The target was the autoproteolytic subunit of translesion error-prone DNA polymerase V from Flavobacterium, possibly a single domain of it.

Target sequence: MDIPFFPDGVSAGFPSPADDYCEQTISLDTEVFGNAPFTKFCVRVTGTSMKDAGIDHGDIVVVDKGIEPADHDIAVCVLNGEFTLKRLKVEKDSLWLLPENNQFKPIPIPKDADFEVWGIVTHTLKYHRKRK

Starting nanobody, numbered sequentially along the chain: QVQLVESGGGLVQAGGSLRLSCAASGFTIEGKRAAWYRQAPGKEREWVAAINERIGLTRYADSVKGRFTISRDNAKNTVYLQMNSLKPEDTAVYYCNVKDFPNPGEKDDYWGQGTQVTVSA

Backbone model:
Amino acid sequence: MDIPFFPDGVSAGFPSPADDYCEQTISLDTEVFGNAPFTKFCVRVTGTSMKDAGIDHGDIVVVDKGIEPADHDIAVCVLNGEFTLKRLKVEKDSLWLLPENNQFKPIPIPKDADFEVWGIVTHTLKYHRKRK
Amino acid sequence: QVQLVESGGGLVQAGGSLRLSCAASGFTIEGKRAAWYRQAPGKEREWVAAINERIGLTRYADSVKGRFTISRDNAKNTVYLQMNSLKPEDTAVYYCNVKDFPNPGEKDDYWGQGTQVTVSA
Repeated sequence: MDIPFFPDGVSAGFPSPADDYCEQTISLDTEVFGNAPFTKFCVRVTGTSMKDAGIDHGDIVVVDKGIEPADHDIAVCVLNGEFTLKRLKVEKDSLWLLPENNQFKPIPIPKDADFEVWGIVTHTLKYHRKRK
Repeated sequence: QVQLVESGGGLVQAGGSLRLSCAASGFTIEGKRAAWYRQAPGKEREWVAAINERIGLTRYADSVKGRFTISRDNAKNTVYLQMNSLKPEDTAVYYCNVKDFPNPGEKDDYWGQGTQVTVSA
């Protein structure tokens, strides 16, 4: 579904002129899911451990199981049967799950743990209009 | 039919080498966690090595680090354990394990029947 798109942007600080206005469109399905929608999932976030990465309780994250995990990725992981959302720290002989909240501690992944990266977070959907 | 079949075990003298294979059928191992475990007579099953394909990380128990290498060949749908510098304490039945987490709350956990490795002094 194509939606009007203004690629020149608007200023969050100062008003921007719209002198070079061009009617363009964007498809969020294309931008978010691209050519491989069957590897993409939406997951509701619970908890606050990723607050400083801009991911809050109640947000929806788009997770892609087709992306090869890398150091510094935000990922949905399985650790001993429990799903968690953390930043990956991948070293040569060690793996850590890093929260983005200083009230939480980094989690070293034991060598013998049942661990897997389920998918990589590519987008956060944040609804800014709340009642109460 | 979903199946893991280990092979390559046998009798070897200390200092020797063996290569174990674990062939999967009925599912693909690509993208899944693969591991080797072993159980010596009268002992509990212990973890030996794992490969997490998605992050490309291989990990080893301290007792085998530097001597064993886990690998996989996705085209052959097979996991390997190269065992070098074998010691009598490596004598055990070796089991292949593949795990997948297809959805939240779901786990696929596959085990082979084992292959015997015997290391003589």

All structures and binding effects described here were computed, and none were measured.

In round 1, the replacement I55L in CDR2 was predicted to weaken binding. The original isoleucine rested against target P69, whereas the leucine variant could not be placed reliably on the target. The two side chains differ only in branching, and the contacts did not explain the loss. I55 was retained.

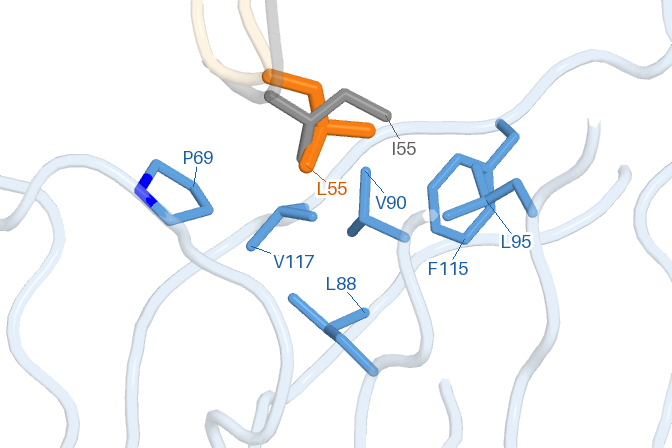
I55L near target P69, L95 and V117, with the old side chain in gray, the new one in orange and target residues in blue. These views use one predicted model apiece and draw its polar contacts as dashes; some don't hold up in repeat predictions, and the text doesn't count them.

Round 2 combined F101W, P102A and G105L in CDR3, and computed binding went down sharply. F101 had lain against target V78 and E116, the backbones of F101 and P102 had hydrogen-bonded to target W118 and K65, respectively, and G105 had grazed target F83. The variant had no dependable binding geometry. Losing a rigid proline and a flexible glycine may have reshaped the loop, but no single replacement could be blamed, and none was kept.

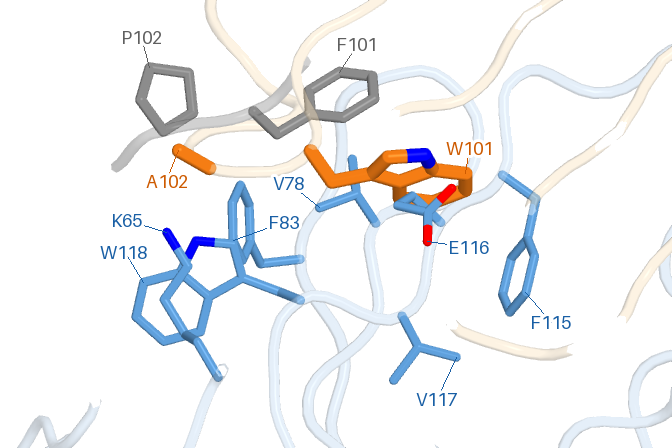
F101W and P102A, laid onto the earlier design's pose, near target K65, V78, E116 and W118.

With I55L, P102I and N103G, round 3 was predicted to destabilize the complex severely. The starting design had used I55 to touch target P69 and the P102 backbone to bond with target K65, while N103 only brushed target F41, F83 and W118. The new complex could not be modelled with confidence and was set aside. As in round 2, proline 102 had been removed, hinting that it shaped CDR3, although I55L had already been unfavorable alone.

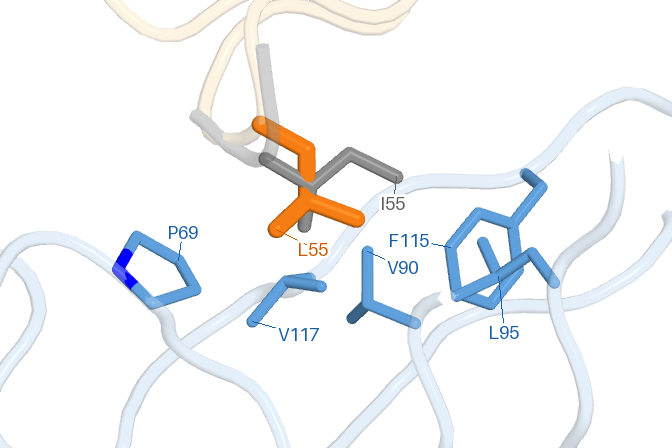
I55L beside target P69, V90, L95, F115 and V117.

Round 4 tested N103S, which left predicted affinity about the same. Serine kept the faint contacts with target F83 and W118 but no longer reached F41. Hydrogen bonds from binder R59 to the target P110 backbone and from the binder P102 backbone to target K65 also disappeared, without evident net cost. The asparagine seemed to contribute little, and the starting sequence remained the best design so far.

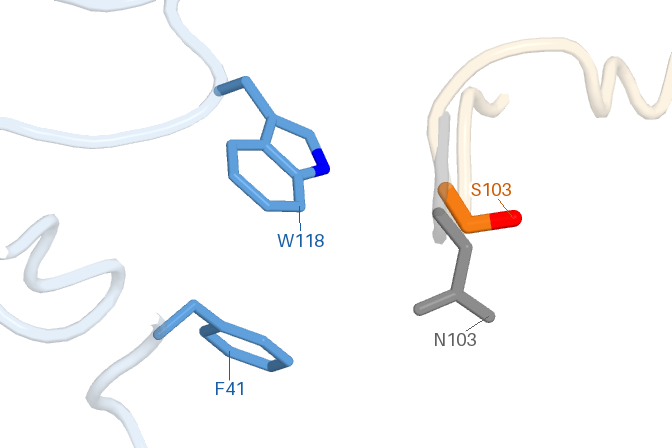
N103S next to target F41 and W118.

In round 5, F101W alone was expected to enhance affinity. Tryptophan preserved the contacts with target V78 and E116 and the backbone hydrogen bond to target W118, and it also reached target D114. Its larger ring system probably covered more of this surface, which suggested that the loss in round 2 had involved the accompanying changes. This variant became the best design so far.

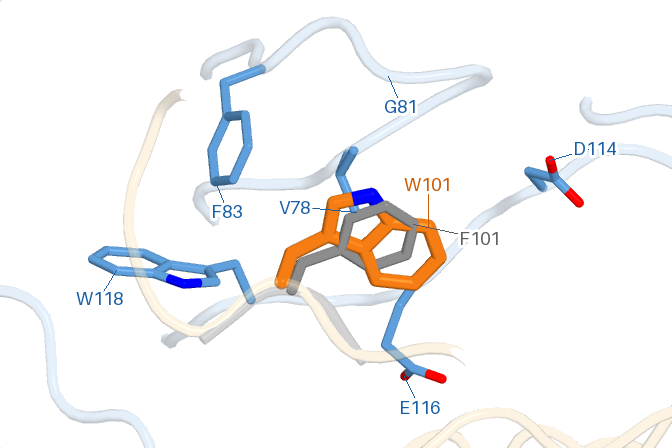
F101W among target V78, F83, D114, E116 and W118.

The CDR2 replacements N52I and E53S, made together in round 6, were predicted to strengthen binding. N52 had hydrogen-bonded to the target F115 backbone and to E116, whereas isoleucine nestled against both residues. E53 had lacked a stable contact, but S53 bonded to target E116 through its backbone. Neighboring binder R54 gained its own backbone bond to E116 and a contact with target V117. Nonpolar packing and the removal of a negative charge near E116 may both have helped, though their contributions were not separated. Both replacements were carried forward.

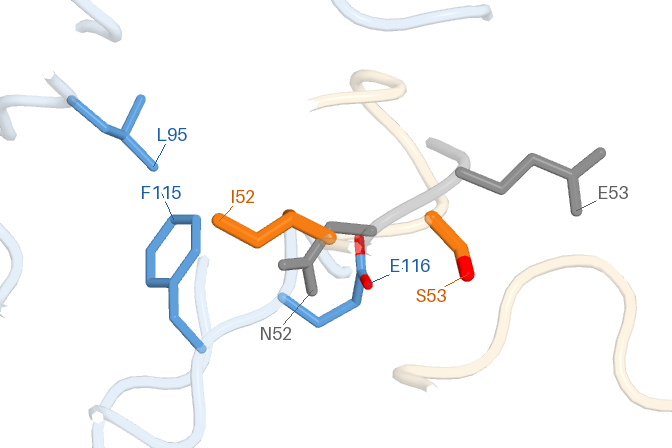
N52I and E53S near target L95, F115 and E116.

Computed binding was essentially unchanged by L57Y in round 7. Leucine in this CDR2 position had touched target L95. Tyrosine kept that contact, added target V90 and hydrogen-bonded to the backbone of target E91, K92 and S94, while binder R59 regained its bond to target P110. The added contacts brought no clear benefit, perhaps because the new polar bonds merely replaced bonds to water. L57 stayed.

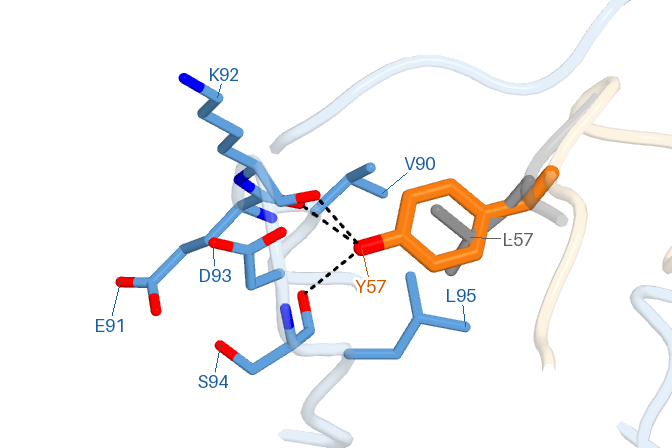
L57Y alongside the target stretch from V90 to L95.

Round 8 introduced R54N and L57H, and the variant was predicted to bind far worse. R54 had hydrogen-bonded to the backbone of target K65, I67, V117 and W118 while lying against P69, E116 and V117, and L57 had met target L95. No trustworthy pose emerged after the change. Asparagine was probably too short to reproduce the arginine's network, although the histidine may have contributed. Both were discarded.

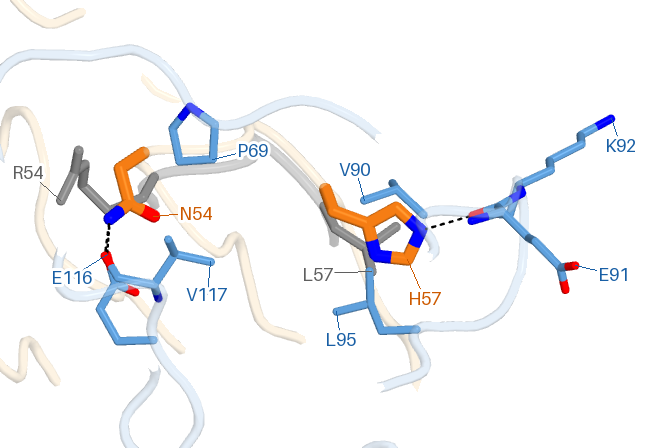
R54N and L57H with target P69, V90, L95, E116 and V117.

In round 9, G31L in CDR1 together with S53L and I55M in CDR2 was expected to reduce affinity. Position 31 remained marginal, grazing target K65 instead of E116. L53 only skimmed target E116, without the backbone bond that S53 had made. Methionine 55 kept target P69 but exchanged L95 for V117, and the binder P102 backbone lost a bond to target W118 present in the best design so far. Bulk at position 53 may have disturbed the fit against E116, but this was not isolated, and the set was dropped.

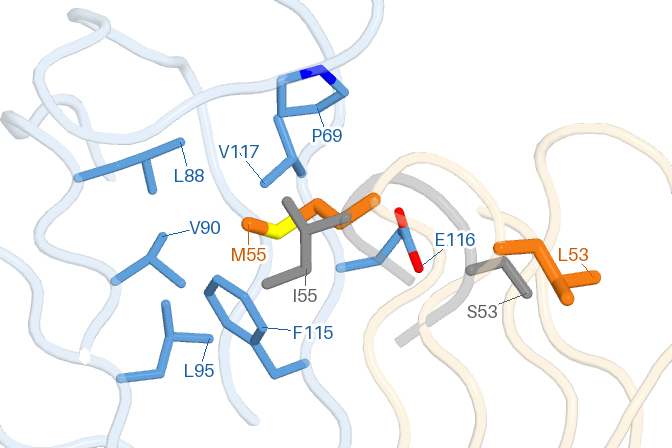
I55M and S53L near target P69, L95, E116 and V117.

A large fall in computed binding followed I51L, W101R and P104S in round 10. I51, in CDR2, had made only a glancing contact with target E116. In CDR3, W101 had by then covered target V78, F83, D114 and E116, and P104 had leaned on target F83 and W118. The variant's placement was uncertain. Putting polar residues against this largely hydrophobic patch was a plausible cause, though the three changes could not be told apart. None was adopted.

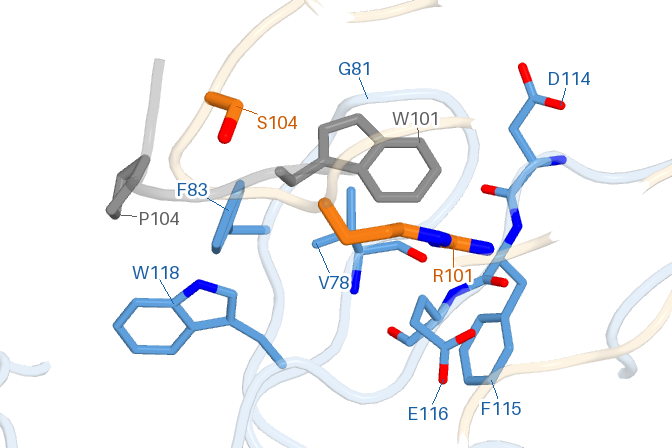
W101R and P104S, laid onto the earlier design's pose, near target V78, F83, D114, E116 and W118.

Round 11 made the single replacement I52S, which was predicted to destabilize the complex. Serine hydrogen-bonded to target E116 but gave up the isoleucine's packing against F115 and E116. Binder R59 gained a bond to the target P110 backbone, and binder P102 lost its bond to target W118. Together with round 6, this suggested that nonpolar bulk served position 52 better than a small hydrogen-bonding group. I52 was kept.

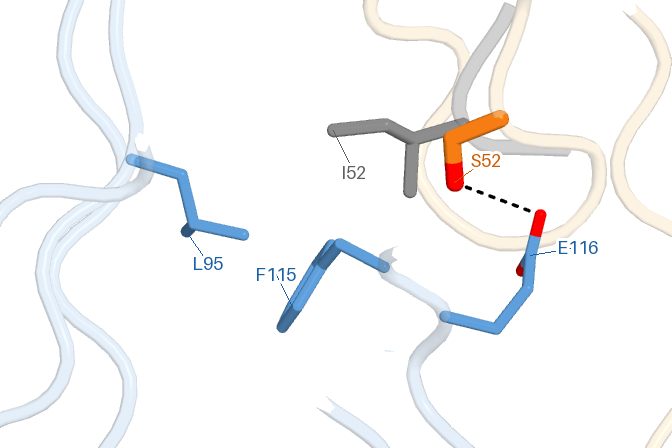
I52S beside target L95, F115 and E116.

R54Y, in round 12, was predicted to weaken binding greatly. Tyrosine lay against target K65 and P69 but made none of the arginine's hydrogen bonds. Binder S53 gained a bond to target E116, while the bond from binder P102 to target W118 was lost. An arginine can donate hydrogen bonds to several backbone carbonyls at once, which a tyrosine cannot. This isolated change supported the reading of round 8, and R54 remained.

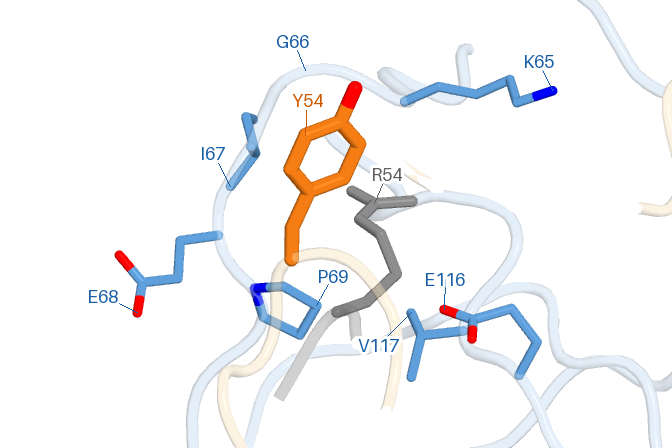
R54Y near target K65, I67, P69, E116 and V117.

In round 13, N103I made no appreciable difference to computed binding. Like asparagine, isoleucine only brushed target F41, F83 and W118, and binder P102 again lost its bond to W118. Since neither serine nor isoleucine had mattered here, the side chain probably sat too far out to exploit the nearby aromatic rings. The best design so far was unchanged.

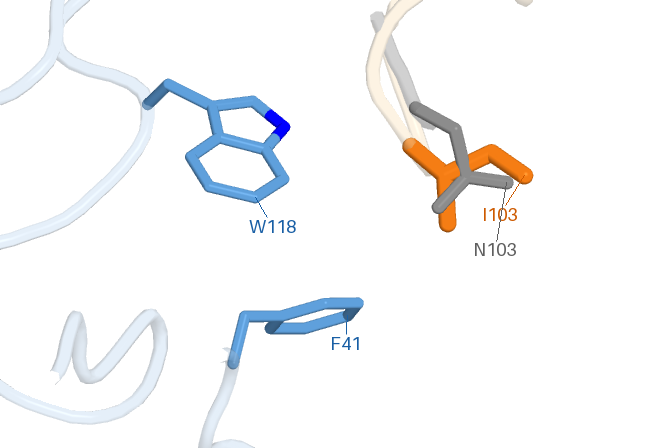
N103I next to target F41 and W118.

Round 14 paired I55L with E106S in CDR3, and predicted affinity stayed roughly level. Where isoleucine had touched target P69 and L95, leucine also reached V90 and V117. However, binder L57 lost its contact with target L95, and binder P102 lost its bond to target W118. Position 106 had no lasting target contact with either residue. Gains and losses may have cancelled, and the pair was not adopted, although leucine 55 appeared better tolerated here than in round 1.

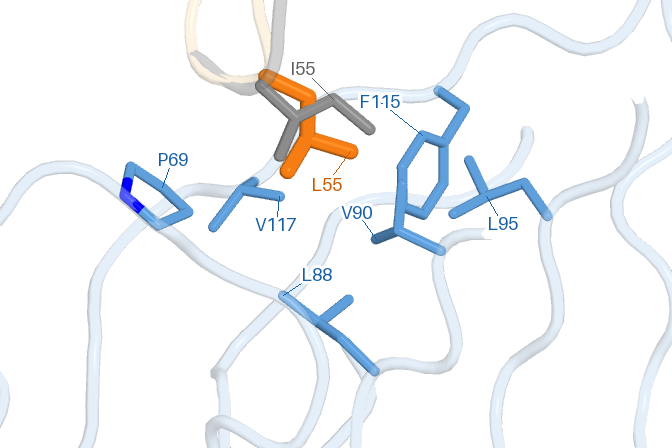
I55L among target P69, V90, L95 and V117.

For round 15, I55L and E106S were joined by D108I in CDR3, and computed binding went up. L55 again met target P69, V90, L95 and V117, and binder L57 again lost L95, but binder P102 kept its bond to target W118. Neither position 106 nor 108 engaged the target steadily, before or after. The comparison with round 14 pointed to D108I, at least in this combination. Direct contacts did not explain its effect, which may have come through loop shape or reduced negative charge. All three replacements entered the best design so far.

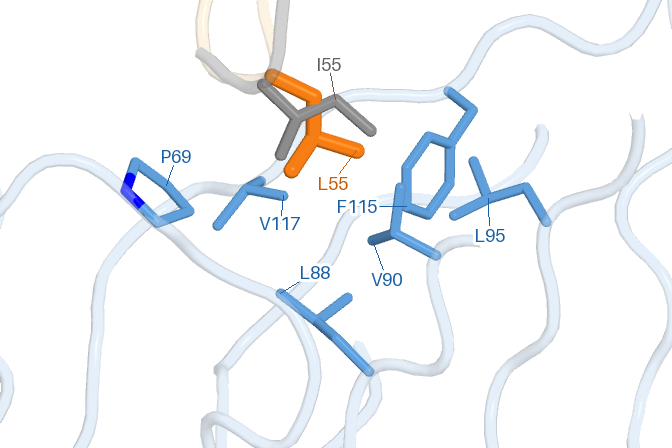
I55L with target P69, L88, V90, L95, F115 and V117.

Round 16 brought together I52Y, W101F and N103G and was expected to reduce affinity substantially. I52 had fitted against target F115 and E116, W101 had spanned target V78, F83, D114 and E116, and N103 had grazed target F83 and W118. No reliable complex was obtained. Returning to phenylalanine undid the favorable change of round 5, while tyrosine may have crowded position 52 and glycine loosened CDR3. Their shares were unresolved, and none was kept.

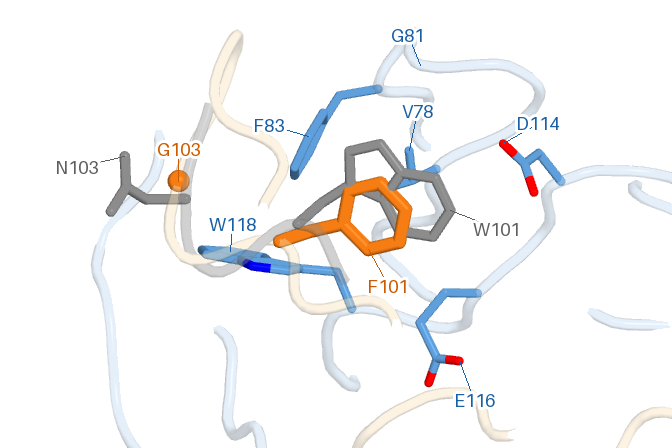
W101F and N103G near target V78, F83, D114, E116 and W118.

The best design overall came from round 15 and carried N52I, E53S, I55L, F101W, E106S and D108I. It was predicted to bind far better than the starting nanobody, with moderate confidence in the modelled interface.

Final sequence: QVQLVESGGGLVQAGGSLRLSCAASGFTIEGKRAAWYRQAPGKEREWVAAIISRLGLTRYADSVKGRFTISRDNAKNTVYLQMNSLKPEDTAVYYCNVKDWPNPGSKIDYWGQGTQVTVSA

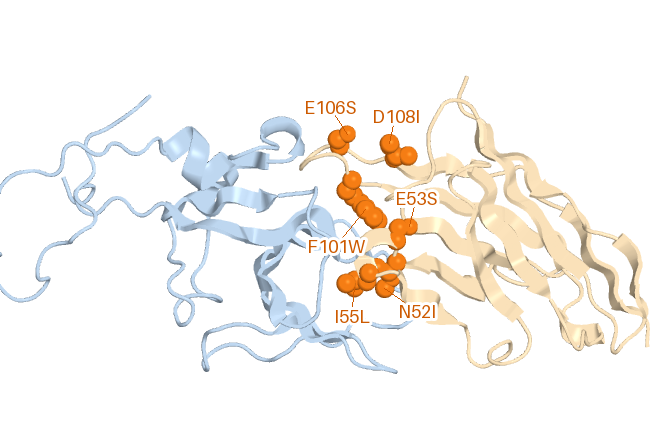
The whole final complex, with the target in pale blue, the binder in pale orange and side chains that differ from the start as orange spheres.

Overall, the predictions favored a binder that gripped the target strand from F115 to W118 with both CDR2 and CDR3. They called for arginine at binder position 54 to bond with the target backbone, tryptophan at 101 over target V78, F83, D114 and E116, and isoleucine at 52 against target F115 and E116. A small serine at 53, an aliphatic residue at 55 near target P69 and L95, and prolines at 102 and 104 accompanied the best results, on less direct evidence. Binder R33 and K99 formed salt bridges with target D114, and framework W47, with R59 and D62, engaged the target I109 to D112 loop, but these residues were never varied. The predictions argued against replacing R54, placing a small polar residue at 52 or making combined changes that removed the CDR3 prolines. Extra contacts at 57 and a different side chain at 103 alone offered little, whereas removing the noncontacting aspartate at 108 was favored alongside I55L and E106S.